# Mutating a minibinder against a Bacillus Fis family transcriptional regulator

Target, a Bacillus Fis family transcriptional regulator (possibly one domain of it): MGAAEHQYKEIILTNGGVCLVDEEDFYYLSKFKWHKRKSDGYVARTVYDKGNFKTIRMHREILKPPPELVVDHINRDKLDNRRENLRIATRSQNTANSIKPSTNKSGYKGVHYRKDQRKWRACIRVNQKNISLGQYDDPEKAARAYNKAAVEYFGEYARLNELPKEDE

Starting binder, 65 residues: PDELFIRLALAGAKPDEIEFAKKLWKRYHRYISEEDFFNIMKGFSDKKIDSDEAIHVLEYFKMNN

Structure prediction before any mutation:
Amino acid sequence: MGAAEHQYKEIILTNGGVCLVDEEDFYYLSKFKWHKRKSDGYVARTVYDKGNFKTIRMHREILKPPPELVVDHINRDKLDNRRENLRIATRSQNTANSIKPSTNKSGYKGVHYRKDQRKWRACIRVNQKNISLGQYDDPEKAARAYNKAAVEYFGEYARLNELPKEDE
Amino acid sequence: PDELFIRLALAGAKPDEIEFAKKLWKRYHRYISEEDFFNIMKGFSDKKIDSDEAIHVLEYFKMNN
């Protein structure tokens, strides 16, 4: 299923490029100028008031989540601010949708090699706690264990390791 | 105004940040007070905002004139 049937608009960013928004949000959002933040990649605007600065992020302005919750980009494209691509999430769920950490040498999320045991360990982080999912002699098996746990804990918010289909 | 840039240097702005501020002042001085401009450049020098954010705020002043 594609985007909302050509009912989207592009907002030109002051520092280059465009972002996507729904047509219904376009009128309100266009009252302001928006830019892509270099620090985190979000579309935002900066408000100055008597020496103070406030960052207003477009995706939060659209969904207006409670302060303790975040807004997640489902396809991870921070320039795609259509409501179908946005969801309110906990910080734990938002972390589950992130790409693998840059220091992960296995190439799989939640998988690292145990040199002392010559096995691959799968771990998943839930509510700031690391949960061991076992050790495996094959990094793909560990990655599959991670994927299974990620679906169980995070459901549709999980980003899974890309693996060949398992024959069952 | 030399005094404005002396104030920025005394507030901790580095030479390259002062040169940046001088370029922006030439472009935006007609739209903004010296005090607001100082506060914006100090925010940049203090890393509260980056260079694109500083320009974004100054453009908002220009648009309101």

The site centred on target strand residues H35, R37, T46, Y48 and F53, flanked by loops carrying T14, N15, F32, K33 and K38. The binder met it with helix 3, helix 4 and the loop between them. Every structure and every effect on binding here was computationally predicted, not measured.

Each variant was made from, and compared with, the parent, meaning the best design up to that point. Mutations are always in the binder.

## I49K and S51D

Loop residue I49 rested on target F53, while S51 in helix 4 only grazed target K38. The result was a predicted loss, with no reliable binding pose. Lysine may be a poor substitute for isoleucine against an aromatic ring, though S51D could also have contributed.

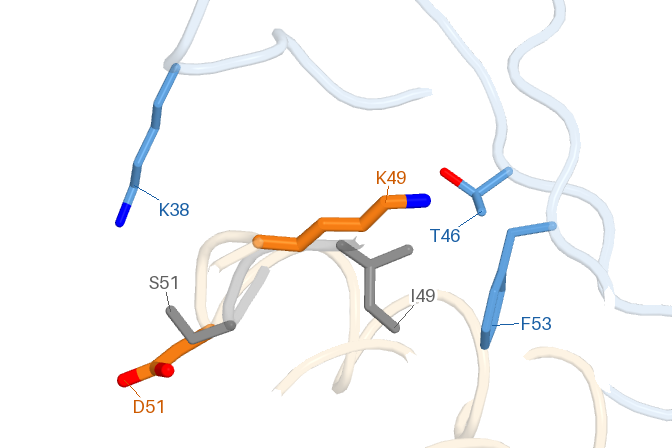
I49K and S51D on the parent's pose near target K38 and F53, with old side chains gray, new ones orange and target residues blue. Dashes in these pictures mark polar contacts in a single prediction; the discussion ignores those that don't recur across predictions.

## D52L and V57E

In helix 4, D52 hydrogen-bonded to target N15 and formed a salt bridge with target K38, and V57 packed against target T46 and Y48. The modelled interface deteriorated sharply, leaving no trustworthy pose. Leucine cannot make those polar bonds, and glutamate brings charge into a packing position, so either could explain it.

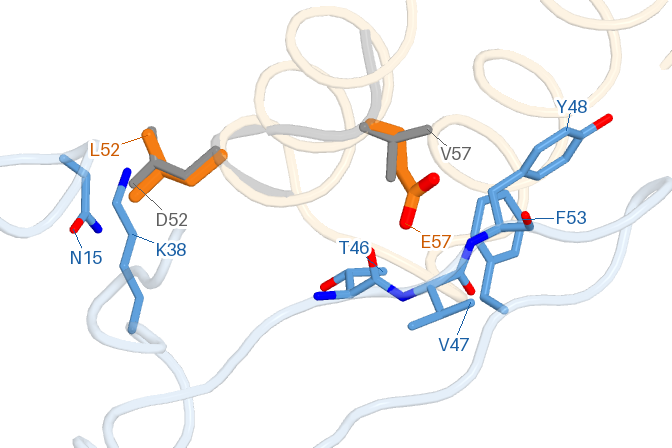
D52L and V57E on the parent's pose, with target N15, K38, T46 and Y48.

## N39L and Y60Q

N39 in helix 3 hydrogen-bonded to target Y48 and touched target G51. Y60 in helix 4 had no consistent partner. The pair gave a predicted gain and became the parent.

L39 kept the packing without the hydrogen bond. Q60 lay against target F32 and hydrogen-bonded to the backbone of target K33, plausibly anchoring helix 4 to that loop. Binder H56 also gained contact with target H35, and M63 with target K31, while I40 lost target F53. Neither mutation was tested alone.

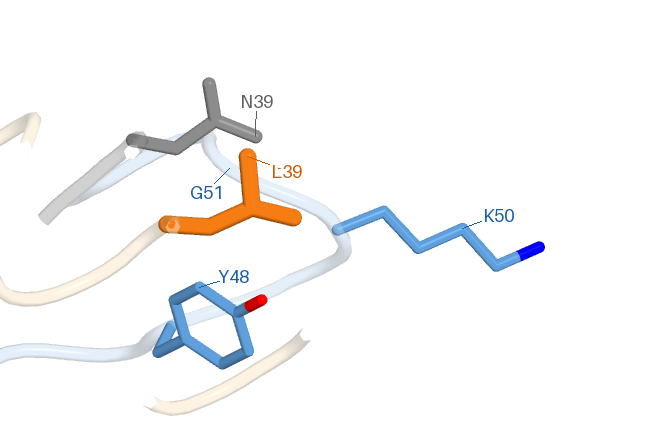
N39L beside target Y48, K50 and G51.

## D50N and H56N

Loop residue D50 only brushed target K38. H56 in helix 4 packed against target K33, W34, H35, R45 and T46, and hydrogen-bonded to the T46 backbone. A large predicted loss followed, and the binder had no dependable pose. The pair removed both a negative charge near a lysine and a well-surrounded ring, and this variant could not distinguish their effects.

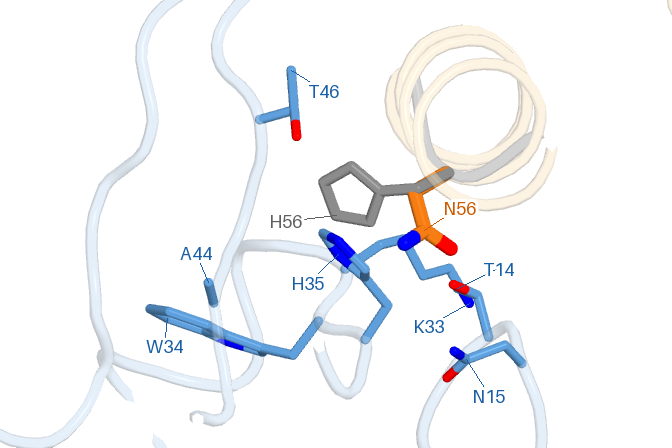
H56N on the parent's pose, among target K33, H35 and T46.

## D52N and E59V

D52 hydrogen-bonded to target N15, and E59, further along helix 4, lay against target T14 and K33. The combination was predicted to be very harmful, with no convincing pose. Losing two acids beside a lysine-rich surface may have mattered, and valine is also short and a poor helix former.

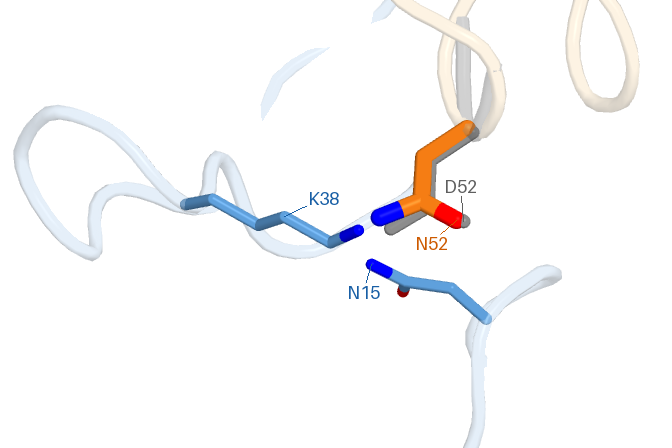
D52N on the parent's pose, near target N15 and K38.

## G43E and V57T

G43 in helix 3 made only glancing contact with target F53, and V57 sat on target T46 and Y48. The predicted loss was large, and no pose could be trusted. Both mutations put polar groups near aromatic rings, which may have been costly even though threonine keeps valine's shape.

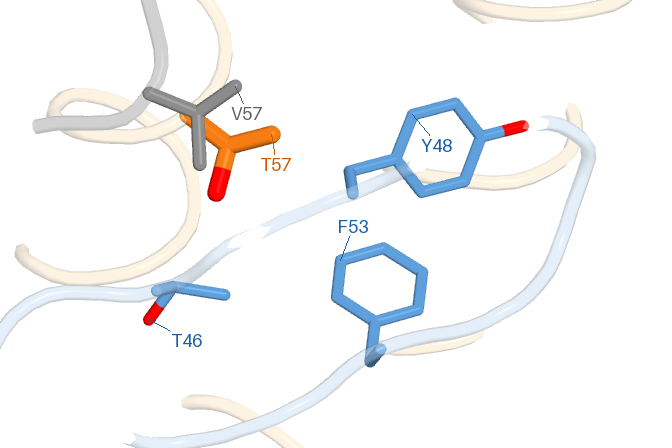
V57T with target T46, Y48 and F53.

## D52Y and E53H

D52 was hydrogen-bonded to target N15, and its helix neighbour E53 touched target H35. The modelled interface deteriorated badly and had no reliable pose. Two rings in place of two acids may have crowded this polar patch or weakened its attraction to nearby basic residues.

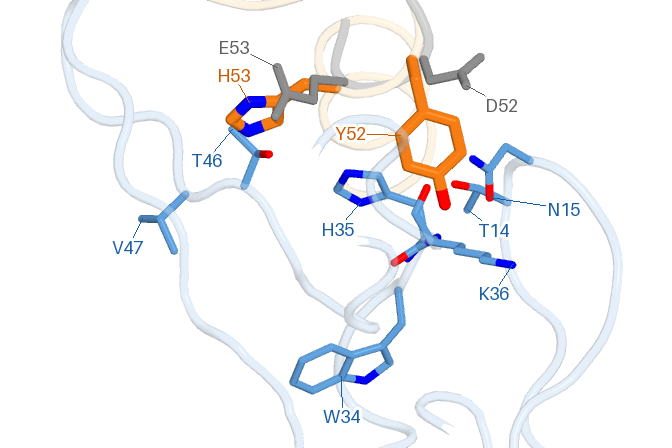
D52Y and E53H on the parent's pose, near target N15, H35 and T46.

## H56N and L58F

H56 lay between target residues K33 to H35 and R45 to T46, while L58, also in helix 4, had no lasting target contact. This variant brought a large predicted gain and became the parent.

N56 hydrogen-bonded to target T14 and the backbones of target K33 and T46, and still touched target H35. Binder K48 picked up target F53. A compact amide that both donates and accepts hydrogen bonds seems well suited to bridging loop and strand. F58 made no steady target contact, but could have helped through the binder's own packing, so the credit stays shared. The earlier loss with H56N now pointed toward D50N, or a dependence on F58.

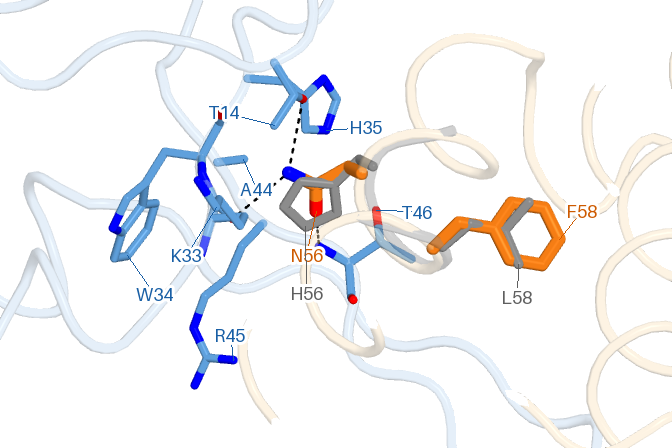
H56N and L58F, with target T14, K33, H35 and T46.

## D36V and K48N

D36 in helix 3 packed against and hydrogen-bonded to target Y48, and binder loop residue K48 leaned on target F53. The changes were predicted to be very harmful, and no credible pose emerged. Valine cannot bond to the tyrosine, and asparagine lacks lysine's long aliphatic stem, so either contact may have suffered.

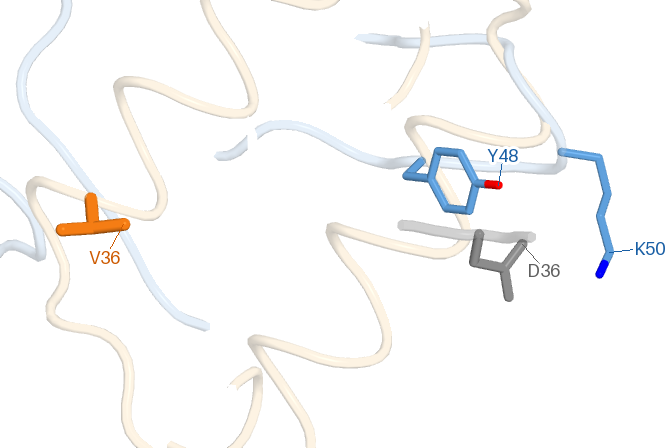
D36V on the parent's pose, beside target Y48 and K50.

## I40V and M63S

I40 in helix 3 touched target Y48, and M63 in helix 4 spanned target K31, F32 and K33. Shortening both was predicted to be harmless but no better, so the parent stayed. V40 still reached target Y48, while S63 kept only target K33, suggesting that methionine's extra contacts mattered little.

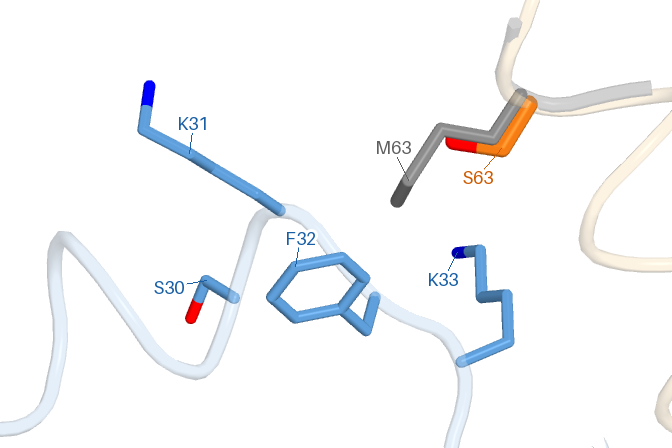
M63S alongside target K31, F32 and K33.

## G43R and E53D

G43 skimmed target F53, and binder E53 formed a salt bridge with target R37. This was a predicted loss. D53 traded the bridge for hydrogen bonds to target H35 and T46. R43 and I40 both reached target F53, but binder K48 and I49 lost it, and L39 lost target G51. Arginine may have displaced the binder's loop, although the shorter acid could share the blame.

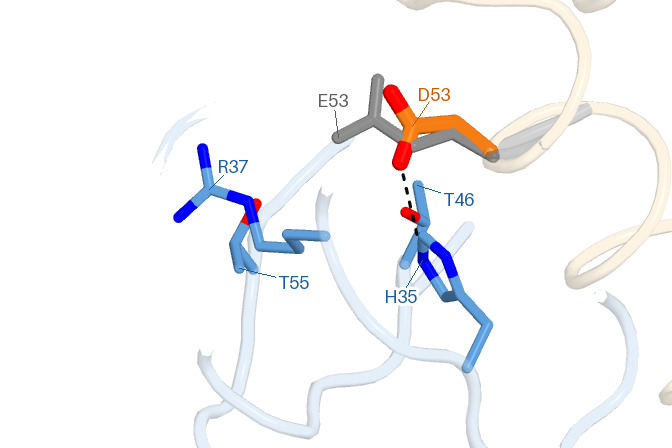
E53D among target H35, R37, T46 and T55.

## I40V and D52N

I40 packed against target Y48, and D52 hydrogen-bonded to target N15. The modelled interface was about as good as before, and the parent was kept. V40 held its contact, and N52 touched target N15 without the hydrogen bond. That bond and the charge therefore looked dispensable here, making E59V the likelier cause of the earlier loss with D52N, albeit in a different parent.

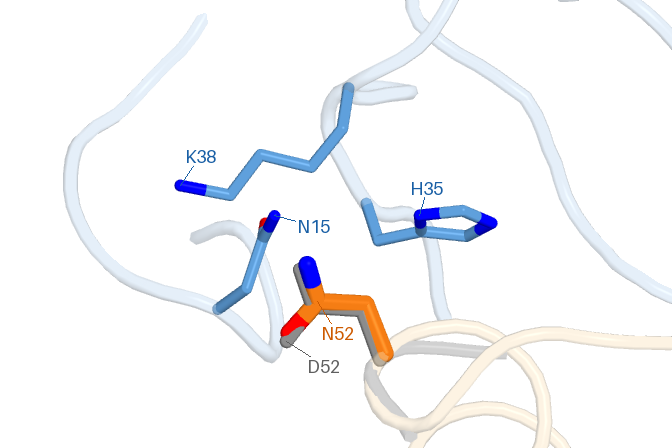
D52N near target N15, H35 and K38.

## L24M and K26A

Both residues sat in helix 2, with no regular target contact. Changing them was predicted to be neutral, and they were not carried forward. The replacements also stayed off the interface, which probably explains the result.

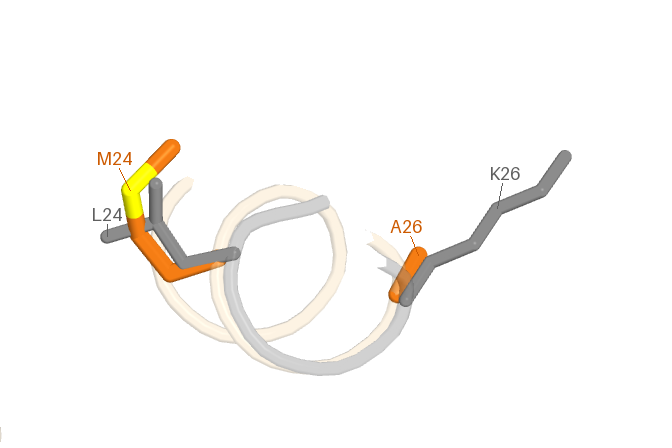
L24M and K26A, with no target residue close enough to draw.

## I40M and G43F

I40 rested on target Y48, and G43 lay just within reach of target F53. A large predicted loss resulted, without a dependable pose. Adding bulk on successive turns of helix 3 may have overfilled the space beside these rings.

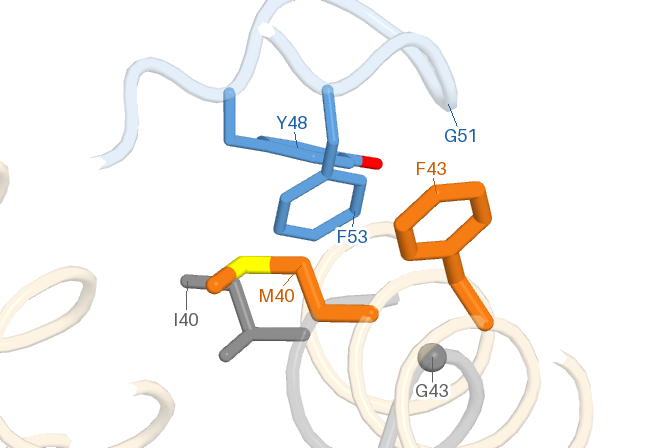
I40M and G43F facing target Y48, G51 and F53.

## E53Q and F61M

Binder E53 paired with target R37, and F61 in helix 4 packed against target Y48. The swaps were predicted to be harmless, with no gain to displace the parent. Q53 hydrogen-bonded to target T46, M61 still met target Y48, and I40 replaced binder K48 against target F53. Neither the salt bridge nor a ring at 61 appeared essential.

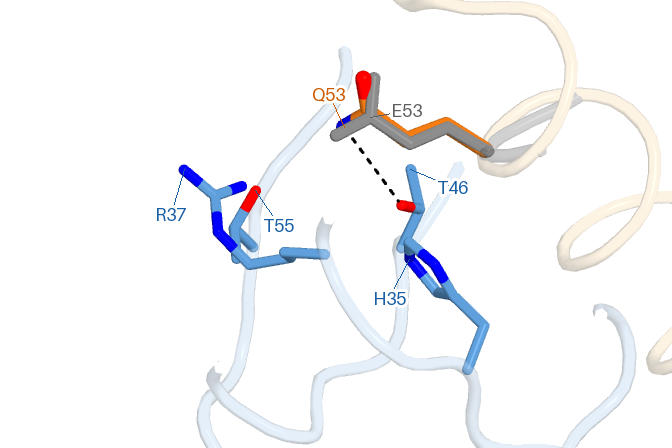
E53Q with target H35, R37, T46 and T55.

## E59Y and Q60I

E59 lay against target T14 and K33. Q60 touched target F32 and hydrogen-bonded to the backbones of target K31 and K33. The modelled interface deteriorated greatly. Y59 kept only target T14, and I60 just grazed target T46. N56 also lost its bond to target T14, and binder K48 left target F53. Isoleucine cannot reproduce glutamine's hydrogen bonds, a plausible cause, though E59Y may have contributed.

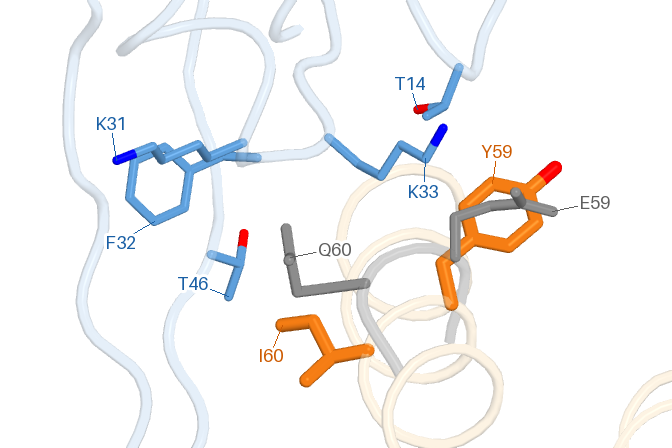
E59Y and Q60I near target T14, K31, F32 and K33.

## D36P and I40M

D36 hydrogen-bonded to target Y48, which I40 also touched. The outcome was a predicted loss. P36 made no consistent target contact. M40 reached target Y48 and F53, but V57 and F61 both lost target Y48, and L39 lost target G51. The missing hydrogen bond or the longer methionine may have disturbed the cluster around the tyrosine.

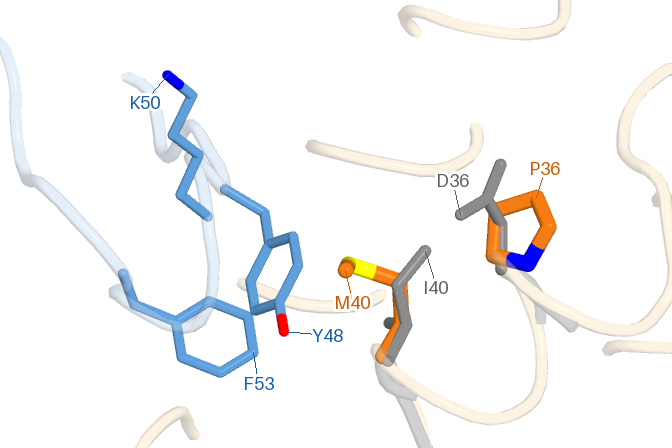
D36P and I40M around target Y48, K50 and F53.

## The overall best design

The best design carried N39L, H56N, L58F and Y60Q, with a confidently modelled interface and a large predicted gain over the start.

Final sequence: PDELFIRLALAGAKPDEIEFAKKLWKRYHRYISEEDFFLIMKGFSDKKIDSDEAINVFEQFKMNN

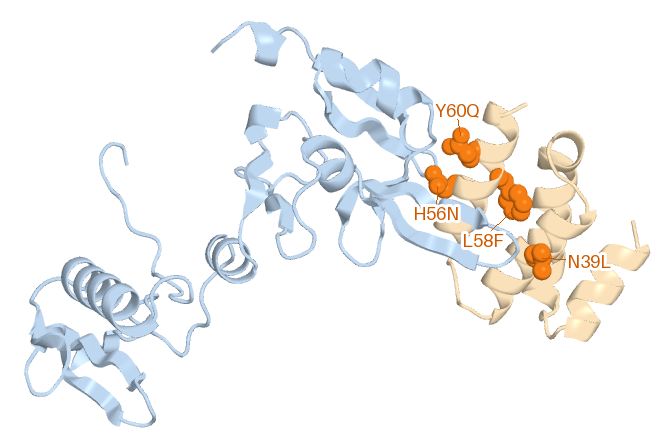
The final complex, with the target pale blue, the binder pale orange and the changed side chains as orange spheres.

## What this target wants from a binder

The predictions favor surrounding target Y48 with nonpolar side chains at binder positions 39, 40, 57 and 61, plus a hydrogen bond from D36. Valine at 40 and methionine at 61 were tolerated. Binder K48 and I49 covered target F53.

Along helix 4, they favor amides at 56 and 60 that bond to the target's exposed backbone at K31, K33 and T46, with E59 against target T14 and K33. F58 belongs with this set despite having no steady target contact. Positions 52 and 53 accepted an acid or its matching amide in the final background, and 63 accepted serine.

The predictions argue against enlarging G43, making 57 polar, lengthening 40 to methionine, or replacing D36 or E59 with nonpolar or aromatic residues. All mutations came in pairs, so these preferences for single positions remain inferences.